The target is the sugar/maltose fermentation stimulation protein homolog from Gammaproteobacteria.

Target sequence: MKYGQENSRVDILLQDSDRADCYIEVKSVTLLDEGNTGQGYFPDAKTTRGQKHLRELTEMVQSGHRAVLFFAVLHSGIEKVSAAHHIDAKYSQLLEQARQAGVEVICYKAAFSDNEMALTSALDFIQK

Starting nanobody, numbered sequentially along the chain: EVQLVESGGGLVQAGGSLRLSCVASGISYGFIFAAWYRQPPGNERDWVATILADLLFYADSVKGRFTVSRDNAKNTLYLQMNSLEPEDTATYYCWDYFANIWGQGTLVTVSS

Predicted starting complex, target first:
């Protein structure tokens, strides 16, 4: 089952009578920096699809709708999240532009047990 | 294992109110990312409202009339529907993103 009814461009499209009220994109965060800082990063590799999603979210905000980028953090050692400029500089640039345009960025730590996922705590997104 | 069960539907006159409930079993985290959808007779399923962490989202057609909320102690998602119109007649479904499941639906009929 796909999430939402119209997720062909992003994970979730919230739509009423051909008008989108909100676009929601969900990304998993697994990359922990080695420096004992609790610093997590997204992406862990260059991602042209992720870059496209950021442009789409920005366009939605510019059209007067809401857009949300939700980071599901899947590594217990991660305590804050930033864009991985050192891995995908274009993604990092597009994310900053999206945030400045009004795209909302939310991070939550998640844990898995026996076919369940639990979101345990909110984490900060840190612009670098 | 994970189940969602909607209730609270029924027949109501235009201008009336109903509160729908969606009770989850097998979910330990409550409703963090969840939504209400509705399917009018003979039509496709339409989005109604979403709760995502502390954020609330509503379709334009229900904004100001419907309120989504949750009570994590009861593992329940709610949809308060006020100022109901005949166009709100539909089967209402709850959906949880992380479990990726739907409830069986509850029928709401609004008569003029």
């Amino acid at each position: 089952m796909k999430y939402g009814q119209e997720n062909s461009r992003v994970d979730i499209l919230l739509q009423d009578s051909d008008r989108a009220d909100c676009y929601i994109e969900v990304k998993s965060v697994t990359l922990l920096d080695e420096g004992n800082t609790g610093q997590g990063y997204f992406p862990d590799a260059k991602t042209t699809r992720g870059q496209k999603h950021l442009r789409e979210l920005t366009e939605m905000v510019q059209s007067g709708h809401r857009a949300v980028l939700f980071f599901a953090v899947l590594h217990s050692g991660i305590e804050k999240v930033s864009a991985a400029h050192h891995i995908d500089a274009k993604y990092s640039q597009l994310l900053e532009q999206a945030r400045q345009a009004g795209v909302e960025v939310i991070c939550y730590k998640a844990a898995f047990s026996d076919n369940e996922m639990a979101l345990t705590s909110a984490l900060d997104f840190i612009q670098k | 294992e994970v189940q969602l069960v909607e209730s609270g539907g029924g027949l109501v006159q235009a201008g009336g109110s109903l509160r729908l409930s969606c009770v989850a079993s097998g979910i330990s985290y409550g409703f963090i990312f969840a939504a209400w959808y509705r399917q009018p007779p003979g039509n496709e399923r339409d989005w109604v409202a979403t709760i995502l962490a502390d954020l609330l989202f509503y379709a334009d057609s229900v904004k100001g009339r419907f309120t989504v909320s949750r009570d994590n102690a009861k593992n329940t998602l709610y949809l308060q529907m006020n100022s109901l119109e005949p166009e709100d007649t539909a089967t209402y479904y709850c959906w949880d993103y992380f479990a990726n499941i739907w409830g069986q639906g509850t029928l709401v009929t609004v008569s003029s």

All structures and binding outcomes here are computed predictions, not measurements.

## Trial 1: L55Y

With the swap L55Y, is the binder predicted to become less sticky toward the target? Yes, less sticky. In CDR2, binder L55 rests against target I106, whereas the tyrosine variant cannot be placed reliably. The ring may be too bulky here. The starting design remains the reference, the best design so far.

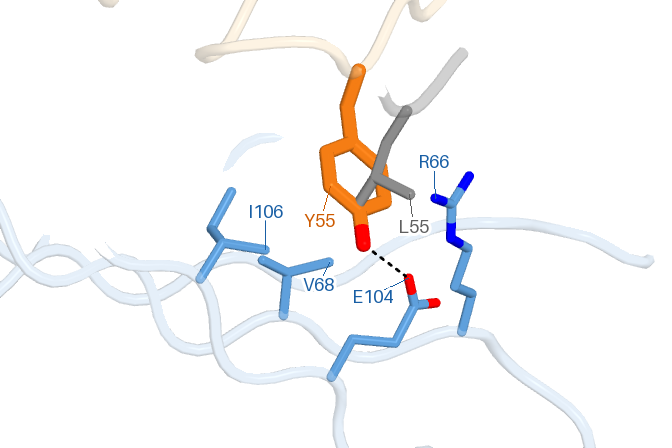
L55Y, with the old side chain gray, the new one orange, and target R66, V68, E104 and I106 blue. Here and below, any dashes link polar atoms that lie close in one sampled model; some don't hold up in repeat predictions, and the text doesn't count them.

## Trial 2: F33L

Does F33L help, hurt or leave predicted binding unchanged? It helps, and this variant becomes the reference. In CDR1, binder F33 touches target I12 and I24, while leucine keeps only I12. The contacts alone do not explain the gain, though a smaller hydrophobic side chain may fit more easily.

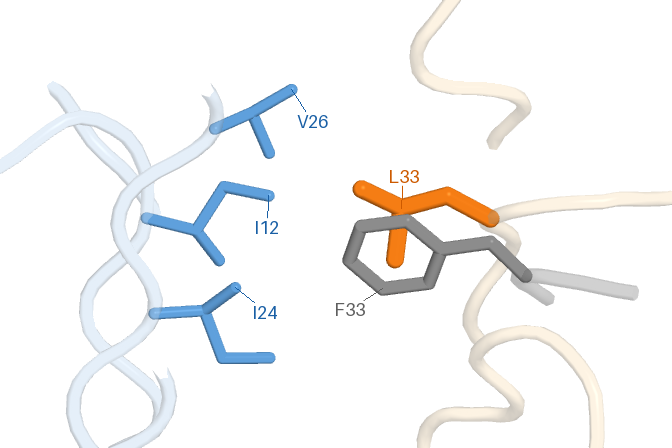
F33L beside target I12, I24 and V26.

## Trial 3: Y97V

Would Y97V hurt how the binder sticks? Yes, it is predicted to hurt badly, and is dropped. Binder Y97 in CDR3 lies against target I12 and V26. With valine, no dependable binding arrangement emerges, perhaps because its short side chain cannot span these hydrophobic strand residues.

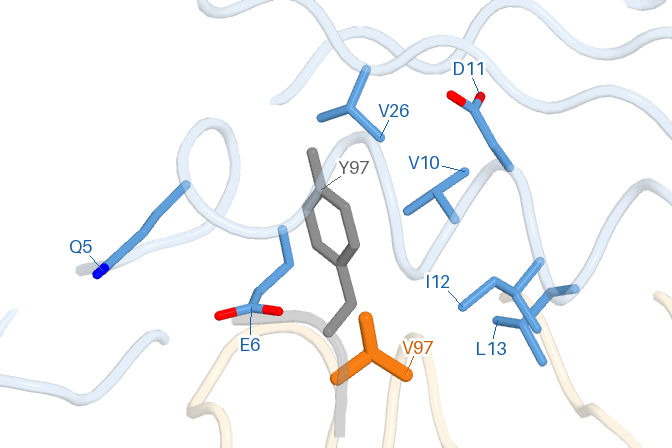
Y97V among target residues including D11, I12 and V26.

## Trial 4: I32A

Does I32A make the binder less effective in the model? No, it is about equally effective, so the reference keeps I32. This CDR1 isoleucine contacts target M117 and L119, and alanine still reaches L119. The extra bulk seems to contribute little in this design.

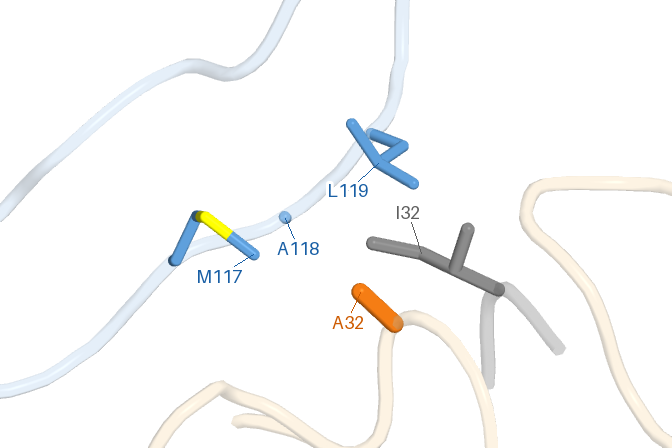
I32A near target M117, A118 and L119.

## Trial 5: Y29S and T50M

Do Y29S and T50M together improve predicted binding? Yes, and both enter the reference. In CDR1, binder Y29 leans on target M117, which serine only grazes. In CDR2, binder M50 keeps threonine's contact with target L14 and adds I12, plausibly because it is longer and more hydrophobic.

In the binder's framework, W47 gains a hydrogen bond to the target's Q15 backbone, and D60 settles against target D16 and R19. Neither swap can be credited alone.

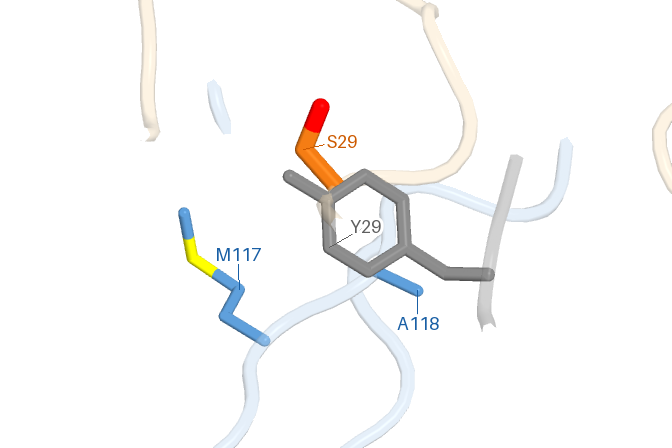
Y29S near target M117 and A118, with the old binder laid onto the new pose.

## Trial 6: S29T and F57Y

Does the variant with S29T and F57Y show enhanced predicted affinity over the reference? No, diminished, so neither swap stays. Binder T29 makes firmer contact with target M117, but in CDR2, binder Y57 keeps target L14 and C22 while losing R66.

Binder D60 gains hydrogen bonds to target S17 but loses its bond to D16. Binder W47 loses its bond to target Q15, and binder L55 leaves target I106. These losses may outweigh the gains.

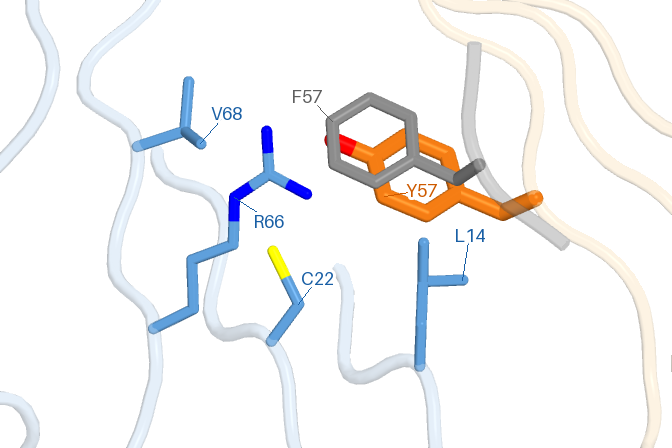
F57Y beside target L14, C22, R66 and V68.

## Trial 7: S29Y and L33M

With S29Y and L33M, is the binder expected to become less sticky? Yes, and the reference stands. The restored binder Y29 only brushes target N115 and M117. At binder position 33, methionine trades target I12 for V26 and F70, while binder F98 loses target V26. The two side chains may compete for space, although the swaps are not tested separately.

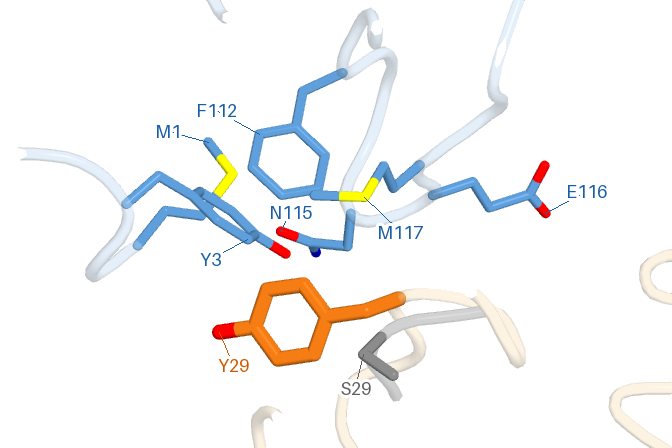
S29Y near target N115, E116 and M117, with the old binder laid onto the new pose.

## Trial 8: S29T and L55P

How do S29T and L55P rate in the prediction: helpful, harmful or neutral? Roughly neutral, and neither is kept. Binder T29 skims target M117, and proline at binder position 55 meets target Y108 instead of I106. Binder L33 moves from target I12 to V26 and F70. One set of hydrophobic contacts apparently substitutes for another.

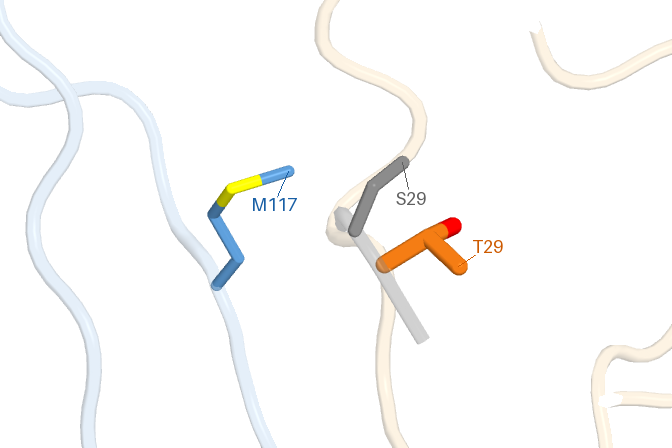
S29T beside target M117, with the old binder laid onto the new pose.

## Trial 9: Y58V and F98L

Would Y58V and F98L hurt binding? No, little effect is predicted, and the reference is unchanged. In CDR2, binder position 58 loses only a glancing touch on target D16. In CDR3, binder F98 contacts target V26, F70, A72, M117 and L119, of which leucine retains just L119.

The binder also shifts, losing hydrogen bonds to target Q15 and D16, while its G26 gains a backbone bond to target M117. Closer CDR1 contact may offset the losses.

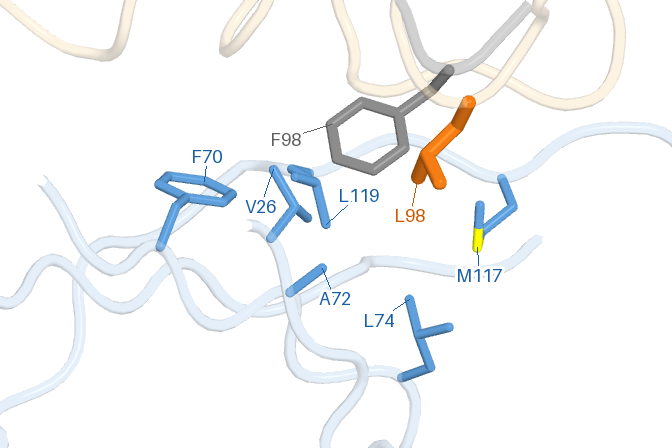
F98L among target V26, F70, A72, L74, M117 and L119.

## Trial 10: S29G and Y97V

Do S29G and Y97V render the binder less effective? Yes, it is predicted to be far less effective, and both are discarded. Binder S29 has only faint contacts, whereas Y97 lies against target D11, I12 and V26. The variant has no trustworthy placement. Since Y97V alone behaves similarly, losing the tyrosine is the likelier cause.

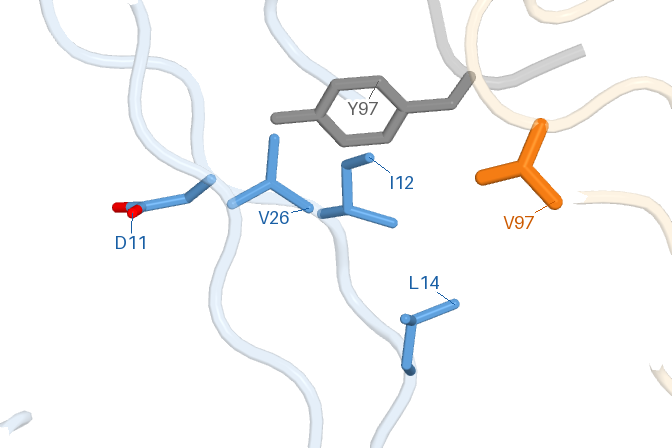
Y97V beside target D11, I12, L14 and V26.

## Trial 11: S29Q and L55I

Are S29Q and L55I an improvement? No, computed binding is about the same, so the reference stays. Binder Q29 reaches target M117, and binder S28 gains contact with target E116, without evident benefit. Binder I55 retains target I106, as suits an exchange between similar hydrophobic side chains.

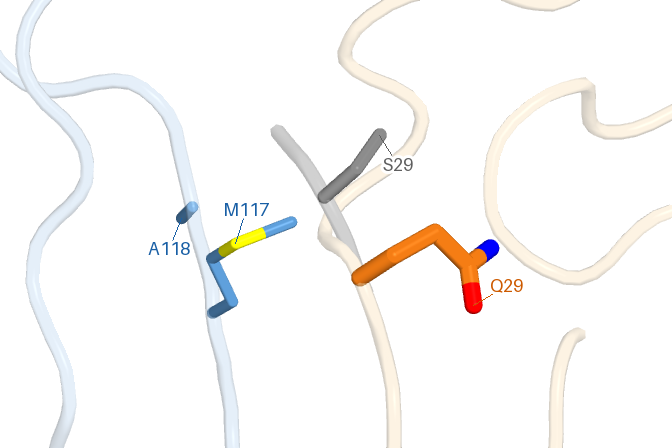
S29Q near target M117 and A118.

## Trial 12: I27T and Y97S

Do I27T and Y97S enhance modelled affinity? No, it is greatly diminished, and neither carries forward. Binder I27 in CDR1 has no consistent target contact to lose, but binder Y97 covers target D11, I12 and V26. The variant's position on the target is uncertain. Like valine, serine probably cannot replace the ring, though I27T may contribute.

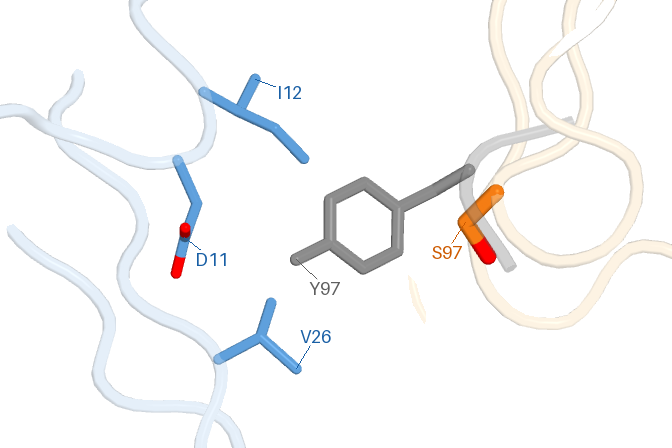
Y97S near target D11, I12 and V26, with the variant laid onto the earlier design's pose.

## Trial 13: F57Y

With F57Y alone, is the binder predicted to become less sticky? Yes, so F57 stays. Tyrosine keeps target L14 and C22, adds R19, and hydrogen bonds to R66 instead of packing against it. Other polar links form, including a salt bridge from binder K63 to target D16.

Yet, as in trial 6, the earlier hydrogen bonds to target Q15 and D16 and the contact with I106 disappear. Accommodating one hydroxyl appears to disturb the surrounding interface.

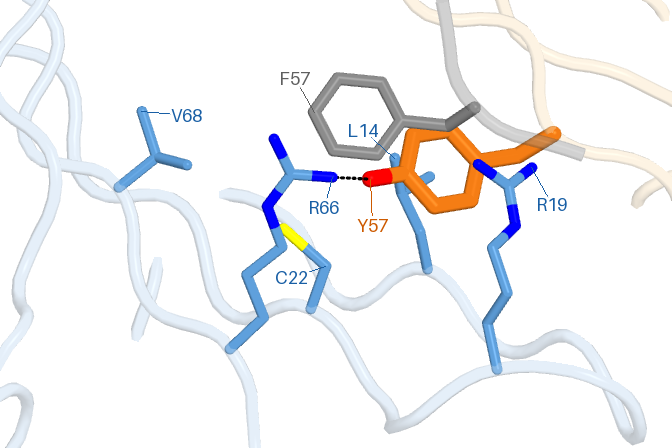
F57Y among target L14, R19, C22, R66 and V68.

## Trial 14: S28A and F57S

Are S28A and F57S predicted to help, hurt or be neutral? They hurt severely and are dropped. Binder S28 in CDR1 only grazes target E116, M117 and A118, while binder F57 sits against target L14, C22 and R66. No reliable complex emerges for the variant. Removing the ring is the more plausible cause, but neither swap is isolated.

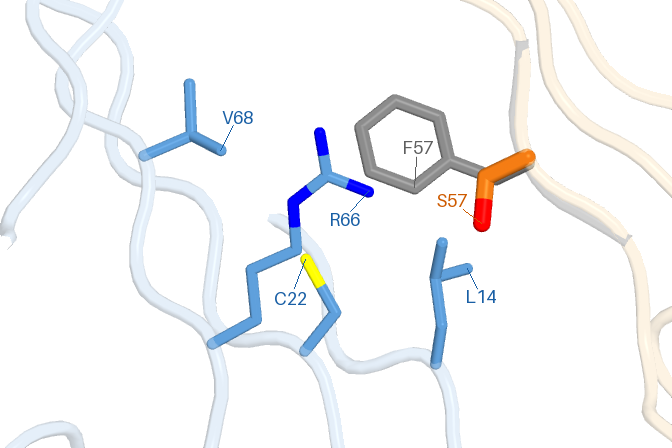
F57S near target L14, C22, R66 and V68, with the variant laid onto the earlier design's pose.

## Trial 15: S28T and A59V

Would S28T and A59V hurt how the binder sticks? No, they are predicted to help greatly, and both join the reference. Where serine hardly engages, binder T28 hydrogen bonds to the target's M117 backbone through both backbone and side chain. Binder G26 also bonds to that backbone, and binder I27 and S29 settle against target M117 and L119, respectively. Threonine's branching may favor an extended, strand-like CDR1.

In CDR2, binder V59 rests on target D16, which alanine scarcely reaches. Binder L33, Y97 and F98 give up some contact. The gain belongs to the pair of swaps.

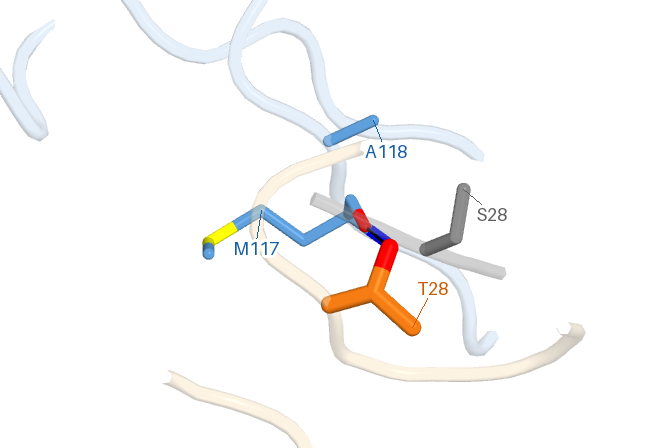
S28T beside target M117 and A118, with the old binder laid onto the new pose.

## Trial 16: T28S and L52V

Do T28S and L52V make the binder less effective? Yes, far less in the prediction, so the reference holds. The hydrogen bonds from binder positions 26 and 28 to target M117 vanish, although serine still has a hydroxyl. In CDR2, binder L52 spans target I24, V68 and F70, while the shorter valine reaches only F70. Either loss could matter.

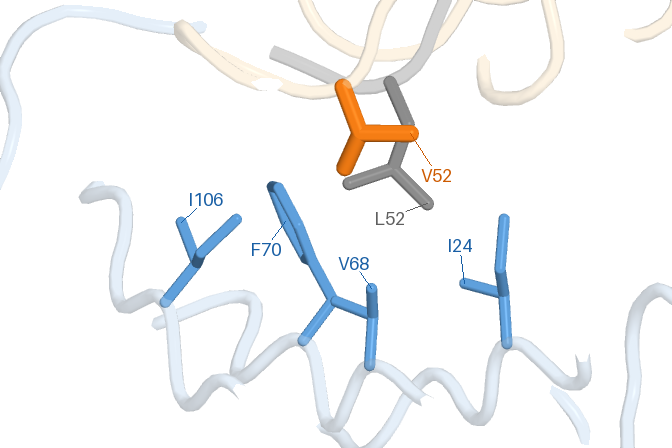
L52V beside target I24, V68, F70 and I106.

## Trial 17: L55K and V59A

Do L55K and V59A improve predicted binding? No, they are a large regression and are not kept. Binder L55 contacts target R66 and I106. Lysine retains I106 and forms a salt bridge with target E104, but brings its positive charge close to R66, which may repel it.

Binder A59 has little contact with target D16, and binder G26 and T28 each lose a hydrogen bond to target M117. The two swaps' effects cannot be separated.

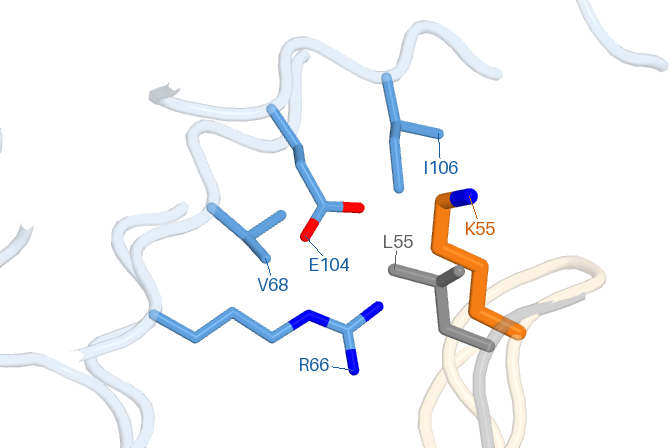
L55K among target R66, V68, E104 and I106.

## What this target wants

The best design comes from trial 15 and carries S28T, Y29S, F33L, T50M and A59V. It is predicted to bind far better than the start, with a confidently modelled interface.

Final sequence: EVQLVESGGGLVQAGGSLRLSCVASGITSGFILAAWYRQPPGNERDWVAMILADLLFYVDSVKGRFTVSRDNAKNTLYLQMNSLEPEDTATYYCWDYFANIWGQGTLVTVSS

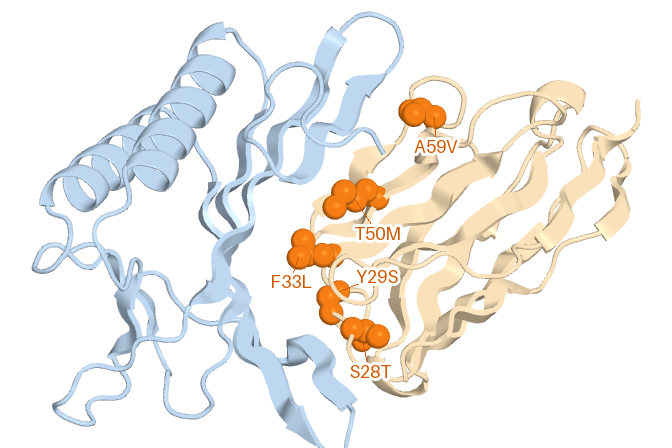
The final complex, with the target pale blue, the binder pale orange and side chains that differ from the start as orange spheres.

The predictions favor hydrophobic coverage of the target's strands, especially I12, L14, I24, V26 and F70. The binder supplies this through aliphatic L33, M50 and L52 and aromatic F57 and Y97. They also favor backbone pairing of binder G26, T28 and S29 with target M117 and L119. Near target Q15 and D16, binder W47 and D60 provide hydrogen bonds and V59 adds packing. Branched T28 and V59 are supported as a pair, as are small S29 and longer M50.

In the designs tested, the binder tolerates alanine at 32, isoleucine or proline at 55, and leucine at 98. The predictions argue against small residues at 97 and tyrosine at 55 or 57. From paired swaps only, they also disfavor serine at 57, valine at 52 and lysine at 55. Here, new hydrogen bonds or salt bridges do not guarantee better predicted binding when existing contacts are lost.